# Refining a nanobody against a Chryseobacterium DUF6876 protein

A helical leucine lies at the heart of this site on a DUF6876 family protein from Chryseobacterium, with aromatic and acidic residues around it. All three complementarity-determining regions (CDRs) of the starting nanobody reached it. Every structure and change in binding described here was computed, and none was measured.

Target sequence: MMVRKALKNSANDLYDFYQYPEELHSYRGLISITLGIHDLITEENCSWILDVILENQQTLSDHNIQIWELYRIGQDTFNLTGSTDNGEVIFTCENQKFKSFWDYLQIIKKGYLLCLPVERNIY

Starting nanobody: EVQLVESGGGLVQAGESLRLSCAASGSLDDVALMGWYRQPPGKQREGVAAIGPGDSLRYAESVKGRFAISKANAKNTVYLQMNSLRPEDTAVYYCKVLKRDGAYWGQGTQVTVSS

The two are predicted to dock like this:
Amino acid sequence: MMVRKALKNSANDLYDFYQYPEELHSYRGLISITLGIHDLITEENCSWILDVILENQQTLSDHNIQIWELYRIGQDTFNLTGSTDNGEVIFTCENQKFKSFWDYLQIIKKGYLLCLPVERNIY
Amino acid sequence: EVQLVESGGGLVQAGESLRLSCAASGSLDDVALMGWYRQPPGKQREGVAAIGPGDSLRYAESVKGRFAISKANAKNTVYLQMNSLRPEDTAVYYCKVLKRDGAYWGQGTQVTVSS
């Protein structure tokens, strides 16, 4: 079980309209992404998060379900963590400079798919 | 702080139209999202339509082509035009405004569509 402080301003509350399956998109020819992920990275200019996720799969791919969380720690500074479905932290990338309206974002990796929490059980 | 009051709900026949209004007290200047959500009987609340950053429009697939969201900034009001209503659209409809300090919700307005 993962324990987090409740954040009032989450990107997942902004991108919560993805309740039905849609055609998947390819990201860099390396992984499938949902419409929600596609819209998120386009509108929030945060494709670098996907790049970090993909760059680290050589050592992390044994974990079929990965929970990736970006959370604010300062004015324009965030930490990124990757965790197992059980809450074990398996990756940390600290002090990332990033400017956004929101304070928190979760992206889920399910095998070769990246999706938003609202999409987790659709695909 | 923002307070939201929905109106325009009611009982209608399938195929008819309704227009929901959401009047906001306070400023909409720093709003990231203004939208409509609904909770069908016995189901979880789901998104219906929203106006996001840069006035981008978002719709649930089940309502595309039938529903239209709009806003009147001078009136601090968000509207949902609902056309070609179906029994499946029966729900309590809630207005949501997302600001930097979190989400604000209205009390909801009942929409019931009979066959």

Numbering is sequential along each chain, not by an antibody scheme. Initially, the binder's Leu33, Pro53 and Leu98 packed on the target's Leu14, and its Tyr37, Ala50 and Arg58 on the target's Phe17. Each step made substitutions in the running best and was compared with it.

## Step 1: G52H and R58K

With G52H and R58K in CDR2, predicted binding was stronger. Gly52 had no steady contact, whereas histidine packed on the target's Leu14 and hydrogen-bonded to its backbone, as Arg58 had previously done. Lys58 lost arginine's packing on the target's Tyr15 but kept Phe17 and the Glu43 salt bridge, and added a bridge to Asp39. Both substitutions were carried forward, their separate contributions unknown.

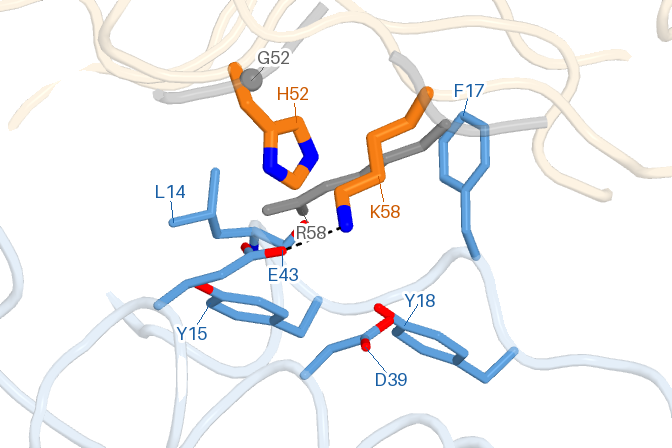
G52H and R58K near the target's Leu14, Phe17, Asp39 and Glu43, with old side chains gray, new ones orange and target residues blue. Throughout, dashed lines are the polar contacts of just the one model drawn; the text counts only contacts that most of the models share.

## Step 2: A50F and R100Y

A50F in CDR2 with R100Y in CDR3 was strongly disfavored by the calculation. Ala50 had packed on the target's Phe17, while Arg100 had engaged the target's Phe101 and Asp103, despite the like charge of Arg72 nearby. The variant could not be placed reliably, so crowding by phenylalanine and loss of the Asp103 salt bridge are only possible causes. Neither substitution was kept.

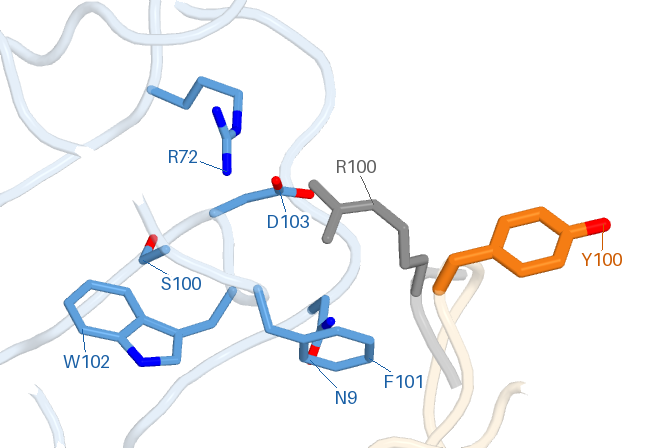
R100Y, laid onto the earlier design's pose, near the target's Arg72, Phe101 and Asp103.

## Step 3: D101W

D101W in CDR3 was predicted to impair binding and was dropped. The binder's Asp101 had no steady contact to lose, and the tryptophan variant's placement was uncertain, leaving the result unexplained.

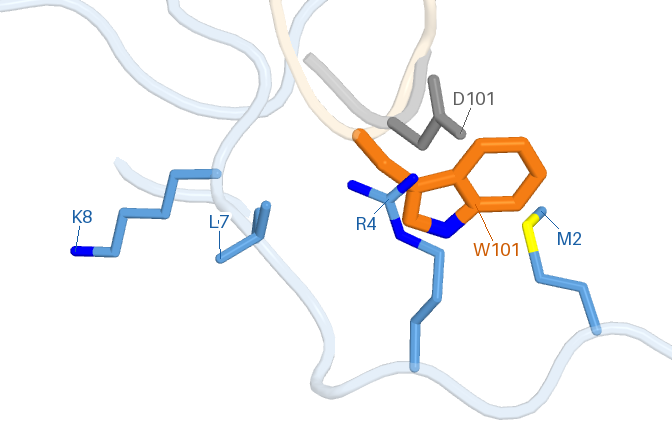
D101W near the target's Arg4, Leu7 and Lys8.

## Step 4: P53R

P53R in CDR2 was expected to enhance affinity. Proline had only grazed the target's Leu14, but arginine formed a salt bridge with the target's Glu44. A long, positive side chain plausibly suited this acidic edge, and Arg53 joined the running best.

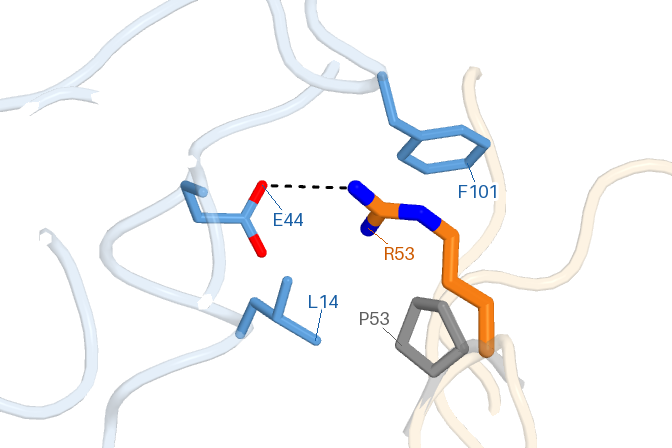
P53R near the target's Leu14, Glu44 and Phe101.

## Step 5: A32G and L98V

The calculation favored A32G in CDR1 together with L98V in CDR3. Alanine had packed on the target's Phe101, while glycine only brushed Phe101 and Leu14. Valine preserved leucine's packing on the target's Asp13 and Leu14.

Elsewhere, the binder's Glu46 stopped packing on the target's Gln19, His52 stopped packing on Leu14, and Arg53 lost its Glu44 salt bridge. The contacts therefore do not explain the gain, though smaller residues may have eased the fit. Both substitutions were retained.

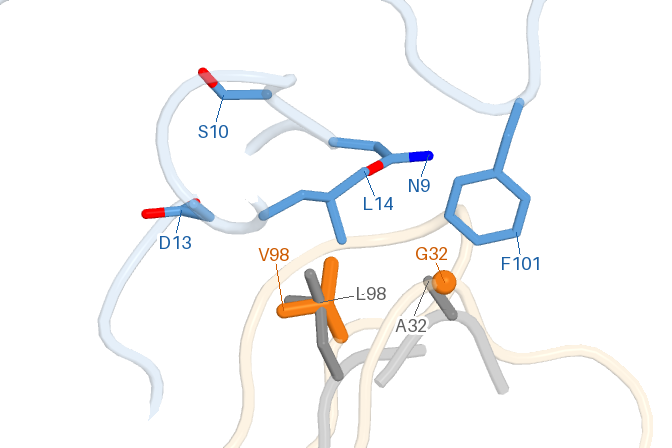
A32G and L98V near the target's Asp13, Leu14 and Phe101.

## Step 6: L33Y and D101S

Predicted binding was weaker with L33Y in CDR1 and D101S in CDR3. Tyrosine packed on the target's Leu14, as leucine had. Aspartate had lightly touched the target's Leu7, Lys8 and Asn9, while serine brushed only Lys8. The binder's Arg45 gained a backbone hydrogen bond to the target's Gln19. These shifts offer no clear cause, and the pair was discarded.

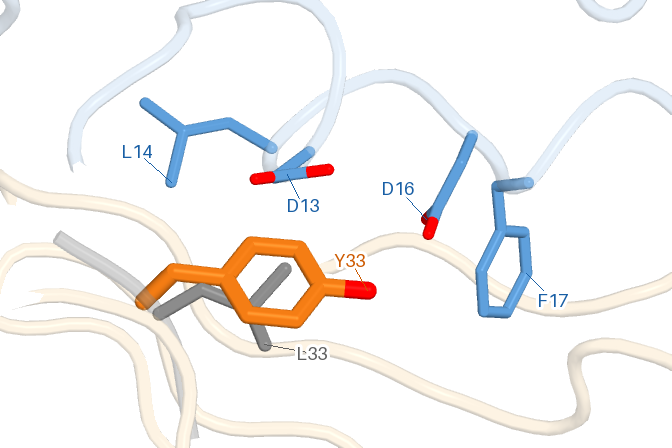
L33Y near the target's Asp13, Leu14, Asp16 and Phe17.

## Step 7: D30E and G32N

D30E and G32N, both in CDR1, were expected to reduce affinity sharply. Glu30 lost aspartate's faint contact with the target's Phe101, and Asn32 packed on Leu14, which glycine had barely reached. The binder's Arg100 traded packing on Phe101 for a salt bridge with the target's Asp103, and Glu46 regained Gln19. Added bulk may have disturbed the fit around Phe101, though either substitution could be responsible. Neither was kept.

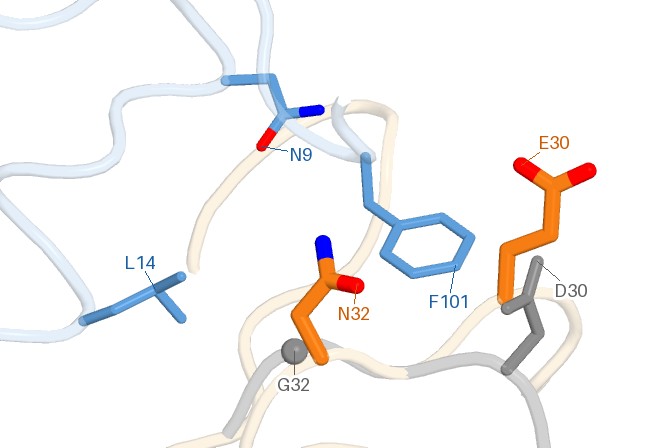
D30E and G32N near the target's Asn9, Leu14 and Phe101.

## Step 8: D101G

D101G was disfavored by the calculation, so the binder kept Asp101. Glycine still skimmed the target's Lys8 and Asn9, losing only a faint contact with Leu7. Aspartate may offer a loose attraction to Lys8 or help shape CDR3, but the contacts establish neither role.

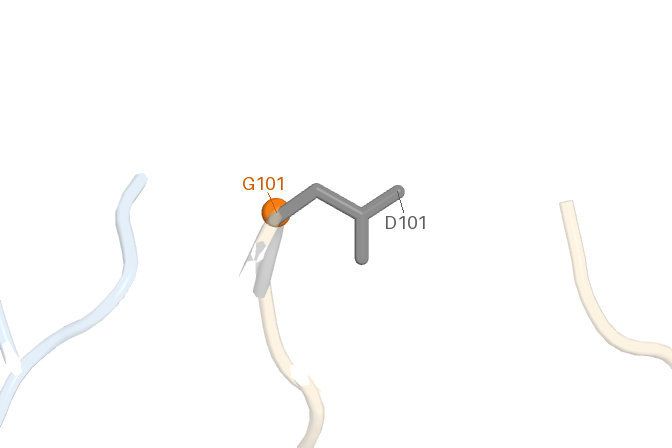
D101G, with no target residue close enough to be drawn.

## Step 9: V98I and R100F

Combining V98I and R100F in CDR3 was predicted to impair binding. Isoleucine packed on the target's Asp13 and Leu14 just as valine had. Arg100 had packed on the target's Phe101 and hydrogen-bonded to its backbone, whereas phenylalanine made only a backbone hydrogen bond to Asn9. An aromatic ring cannot replace arginine's hydrogen-bond donors, which suggests a cause without isolating it. The running best stood.

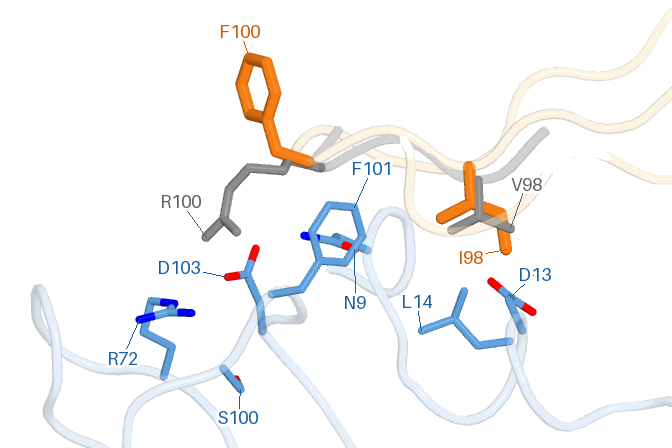
V98I and R100F near the target's Asn9, Asp13, Leu14 and Phe101.

## Step 10: A103V

A103V in CDR3 was predicted to improve binding and was adopted. Alanine had scarcely touched the target's Asp13, while valine packed on Asn9 and Asp13. The binder's Lys99 also gained a backbone hydrogen bond to Asn9, and His52 packed on Leu14 again. The branched side chain probably filled spare room, since even polar residues offer carbon surfaces to pack against.

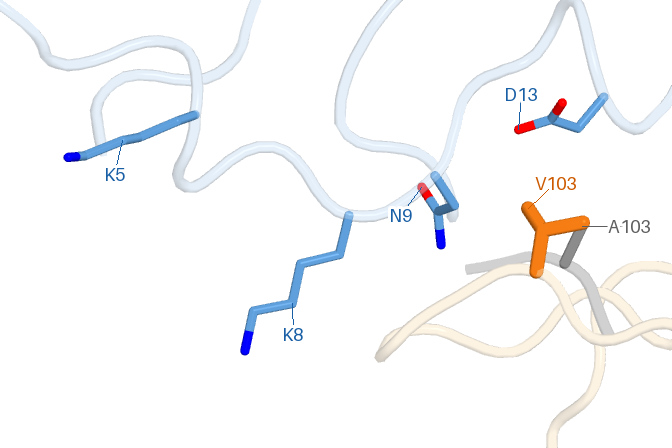
A103V near the target's Lys8, Asn9 and Asp13.

## Step 11: H52L

H52L in CDR2 left predicted binding essentially unchanged. Histidine had packed on the target's Leu14 and Tyr15, while leucine merely grazed Leu14, and the binder's Lys58 lost its Glu43 salt bridge. Those contacts were apparently dispensable or compensated for. His52 stayed.

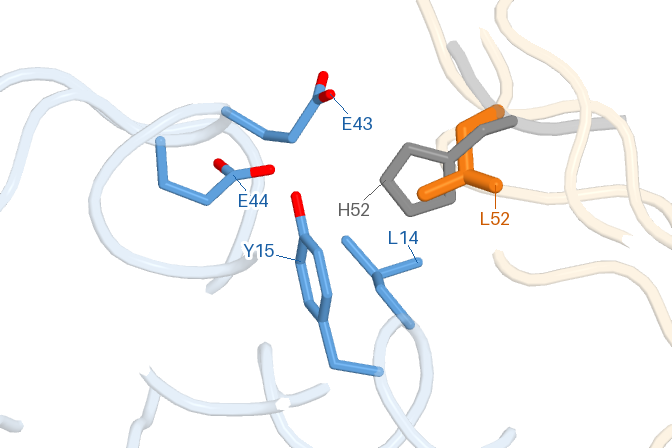
H52L near the target's Leu14, Tyr15 and Glu43.

## Step 12: G32K

Predicted binding was far weaker with G32K in CDR1. Lysine packed on the target's Phe101, where glycine had only brushed Phe101 and Leu14, and the binder's Glu61 came close to the like-charged Glu22 of the target. This lone substitution suggests that a large side chain fits poorly between those hydrophobic residues, even when it adds contact. Gly32 remained.

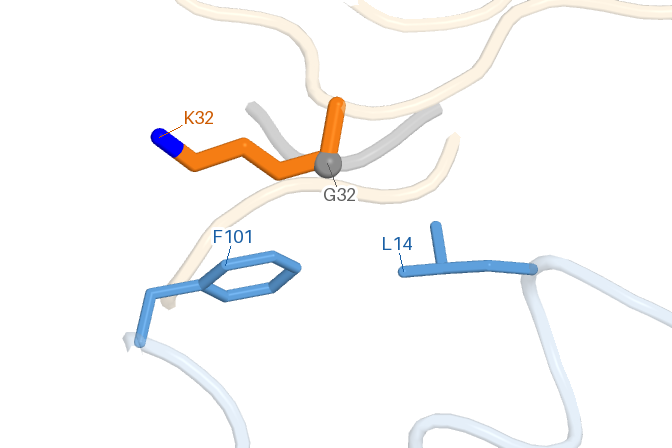
G32K near the target's Leu14 and Phe101.

## Step 13: K58N

The calculation was indifferent to K58N in CDR2. Asparagine kept the packing on the target's Phe17 but lost lysine's hydrogen bond to Tyr18 and salt bridge with Glu43. The binder's His52 also stopped packing on Leu14. Positive charge thus seemed optional at position 58, although Lys58 stayed in the running best.

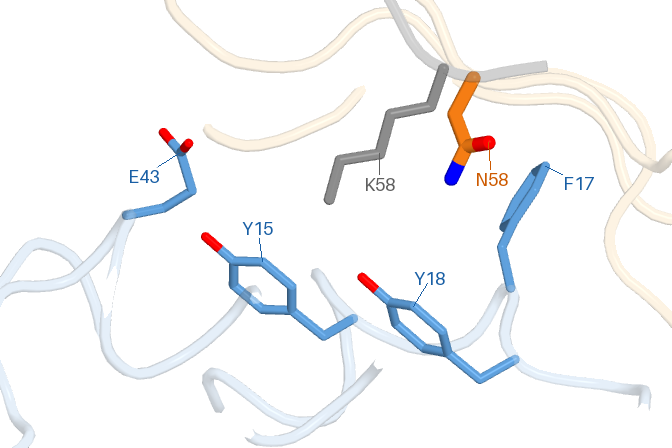
K58N near the target's Phe17, Tyr18 and Glu43.

## Step 14: K96G and D101E

K96G with D101E, both in CDR3, was expected to reduce affinity greatly. Lys96 had formed a salt bridge with the target's Asp16 and a hydrogen bond to the Asp13 backbone, whereas the binder's Asp101 only grazed Lys8. Removing the lysine is the likelier cause, but the substitutions came together and no dependable pose emerged. Both were dropped.

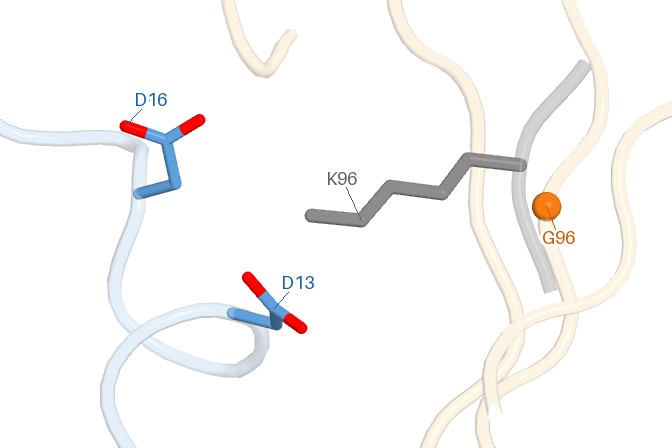
K96G near the target's Asp13 and Asp16.

## Step 15: M34A and S56R

M34A in CDR1 and S56R in CDR2 were favored by the calculation and carried forward. Position 34 made no steady contact as methionine or alanine. Ser56 had made none either, but arginine packed on the target's Glu43 and formed salt bridges with Glu43 and Glu44. Charge pairing is the natural inference, although an indirect effect of Ala34 cannot be excluded.

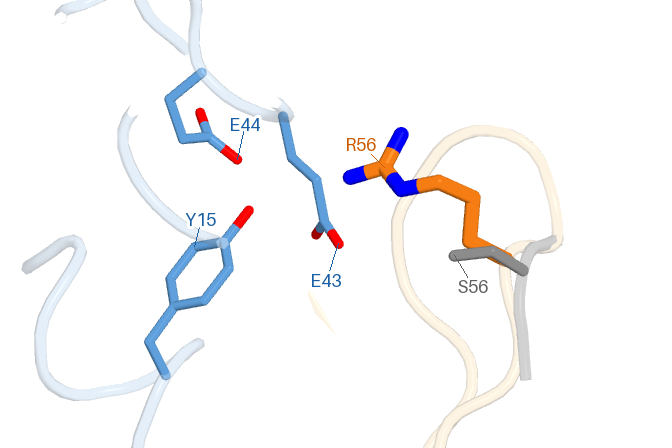
S56R near the target's Tyr15, Glu43 and Glu44.

## Step 16: G32L and R53Y

G32L in CDR1 with R53Y in CDR2 was predicted to impair binding severely. Leucine packed on the target's Phe101, which glycine had only skimmed. Arg53 had by now settled on Phe101, and tyrosine kept that contact while packing on and hydrogen-bonding to the target's Glu44.

However, the binder's Arg56 lost its Glu44 salt bridge, Lys58 left Phe17, and Arg45 lost its backbone hydrogen bond to Gln19. Crowding at position 32 would fit the earlier results, though tyrosine may also have displaced Arg56. The pair was discarded.

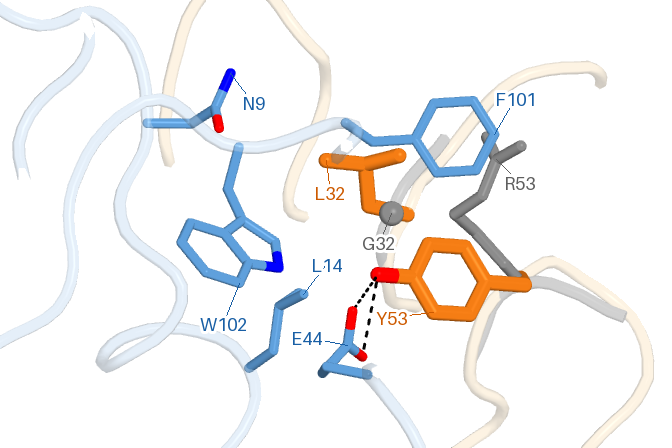
G32L and R53Y near the target's Leu14, Glu44 and Phe101.

## Step 17: V103A

With the reversion V103A, predicted binding was weaker. Valine's packing on the target's Asn9 and Asp13 gave way to faint contacts with Lys8 and Asp13. The binder's Val98 and Lys99 also lost their contacts with Asn9. This mirrored step 10, suggesting that valine helps seat neighboring CDR3 residues. Val103 was retained.

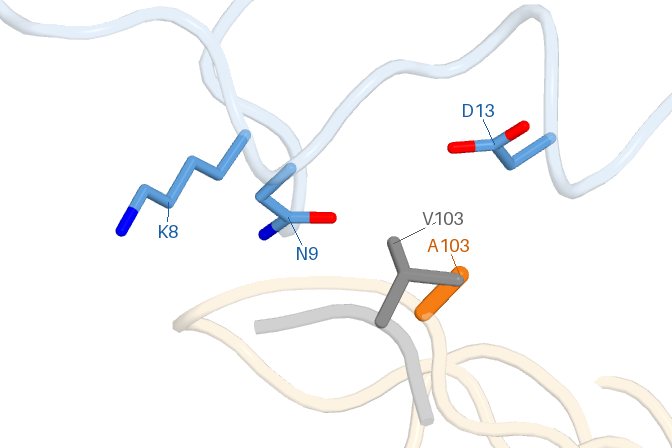
V103A near the target's Lys8, Asn9 and Asp13.

## The resulting design

The overall best was the design from step 15, carrying A32G, M34A, G52H, P53R, S56R, R58K, L98V and A103V. Its predicted binding was far stronger than that of the starting nanobody, and its interface was modelled with confidence.

Final nanobody: EVQLVESGGGLVQAGESLRLSCAASGSLDDVGLAGWYRQPPGKQREGVAAIHRGDRLKYAESVKGRFAISKANAKNTVYLQMNSLRPEDTAVYYCKVVKRDGVYWGQGTQVTVSS

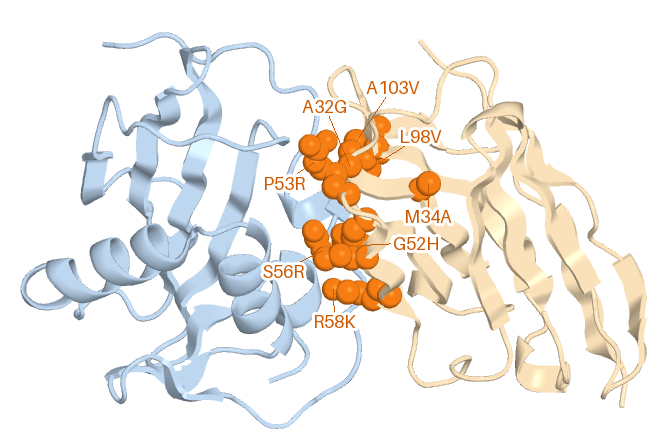
The final complex, with the target pale blue, the binder pale orange and side chains that differ from the start shown as orange spheres.

## What this target wants from a binder

The predictions favor close packing around the target's Leu14 and Phe17. The binder's Leu33, His52 and Val98 covered Leu14, while Tyr37, Ala50 and Lys58 met Phe17. They also favor valine over alanine at binder position 103, against the target's Asn9 and Asp13.

Around that core, they favor long, positive side chains: the binder's Lys96 facing Asp16, Arg56 facing Glu43 and Glu44, and Arg53 and Arg100 resting on the target's Phe101. Of these, only Arg53 was tested alone. Binder positions 52 and 58 were more forgiving, tolerating leucine and asparagine respectively.

The calculations argue against bulk at binder position 32 and against replacing the binder's Asp101, despite its sparse contacts. More tentatively, because the evidence came from paired substitutions, they disfavor removing Lys96 or placing aromatic residues at binder positions 33, 50, 53 and 100.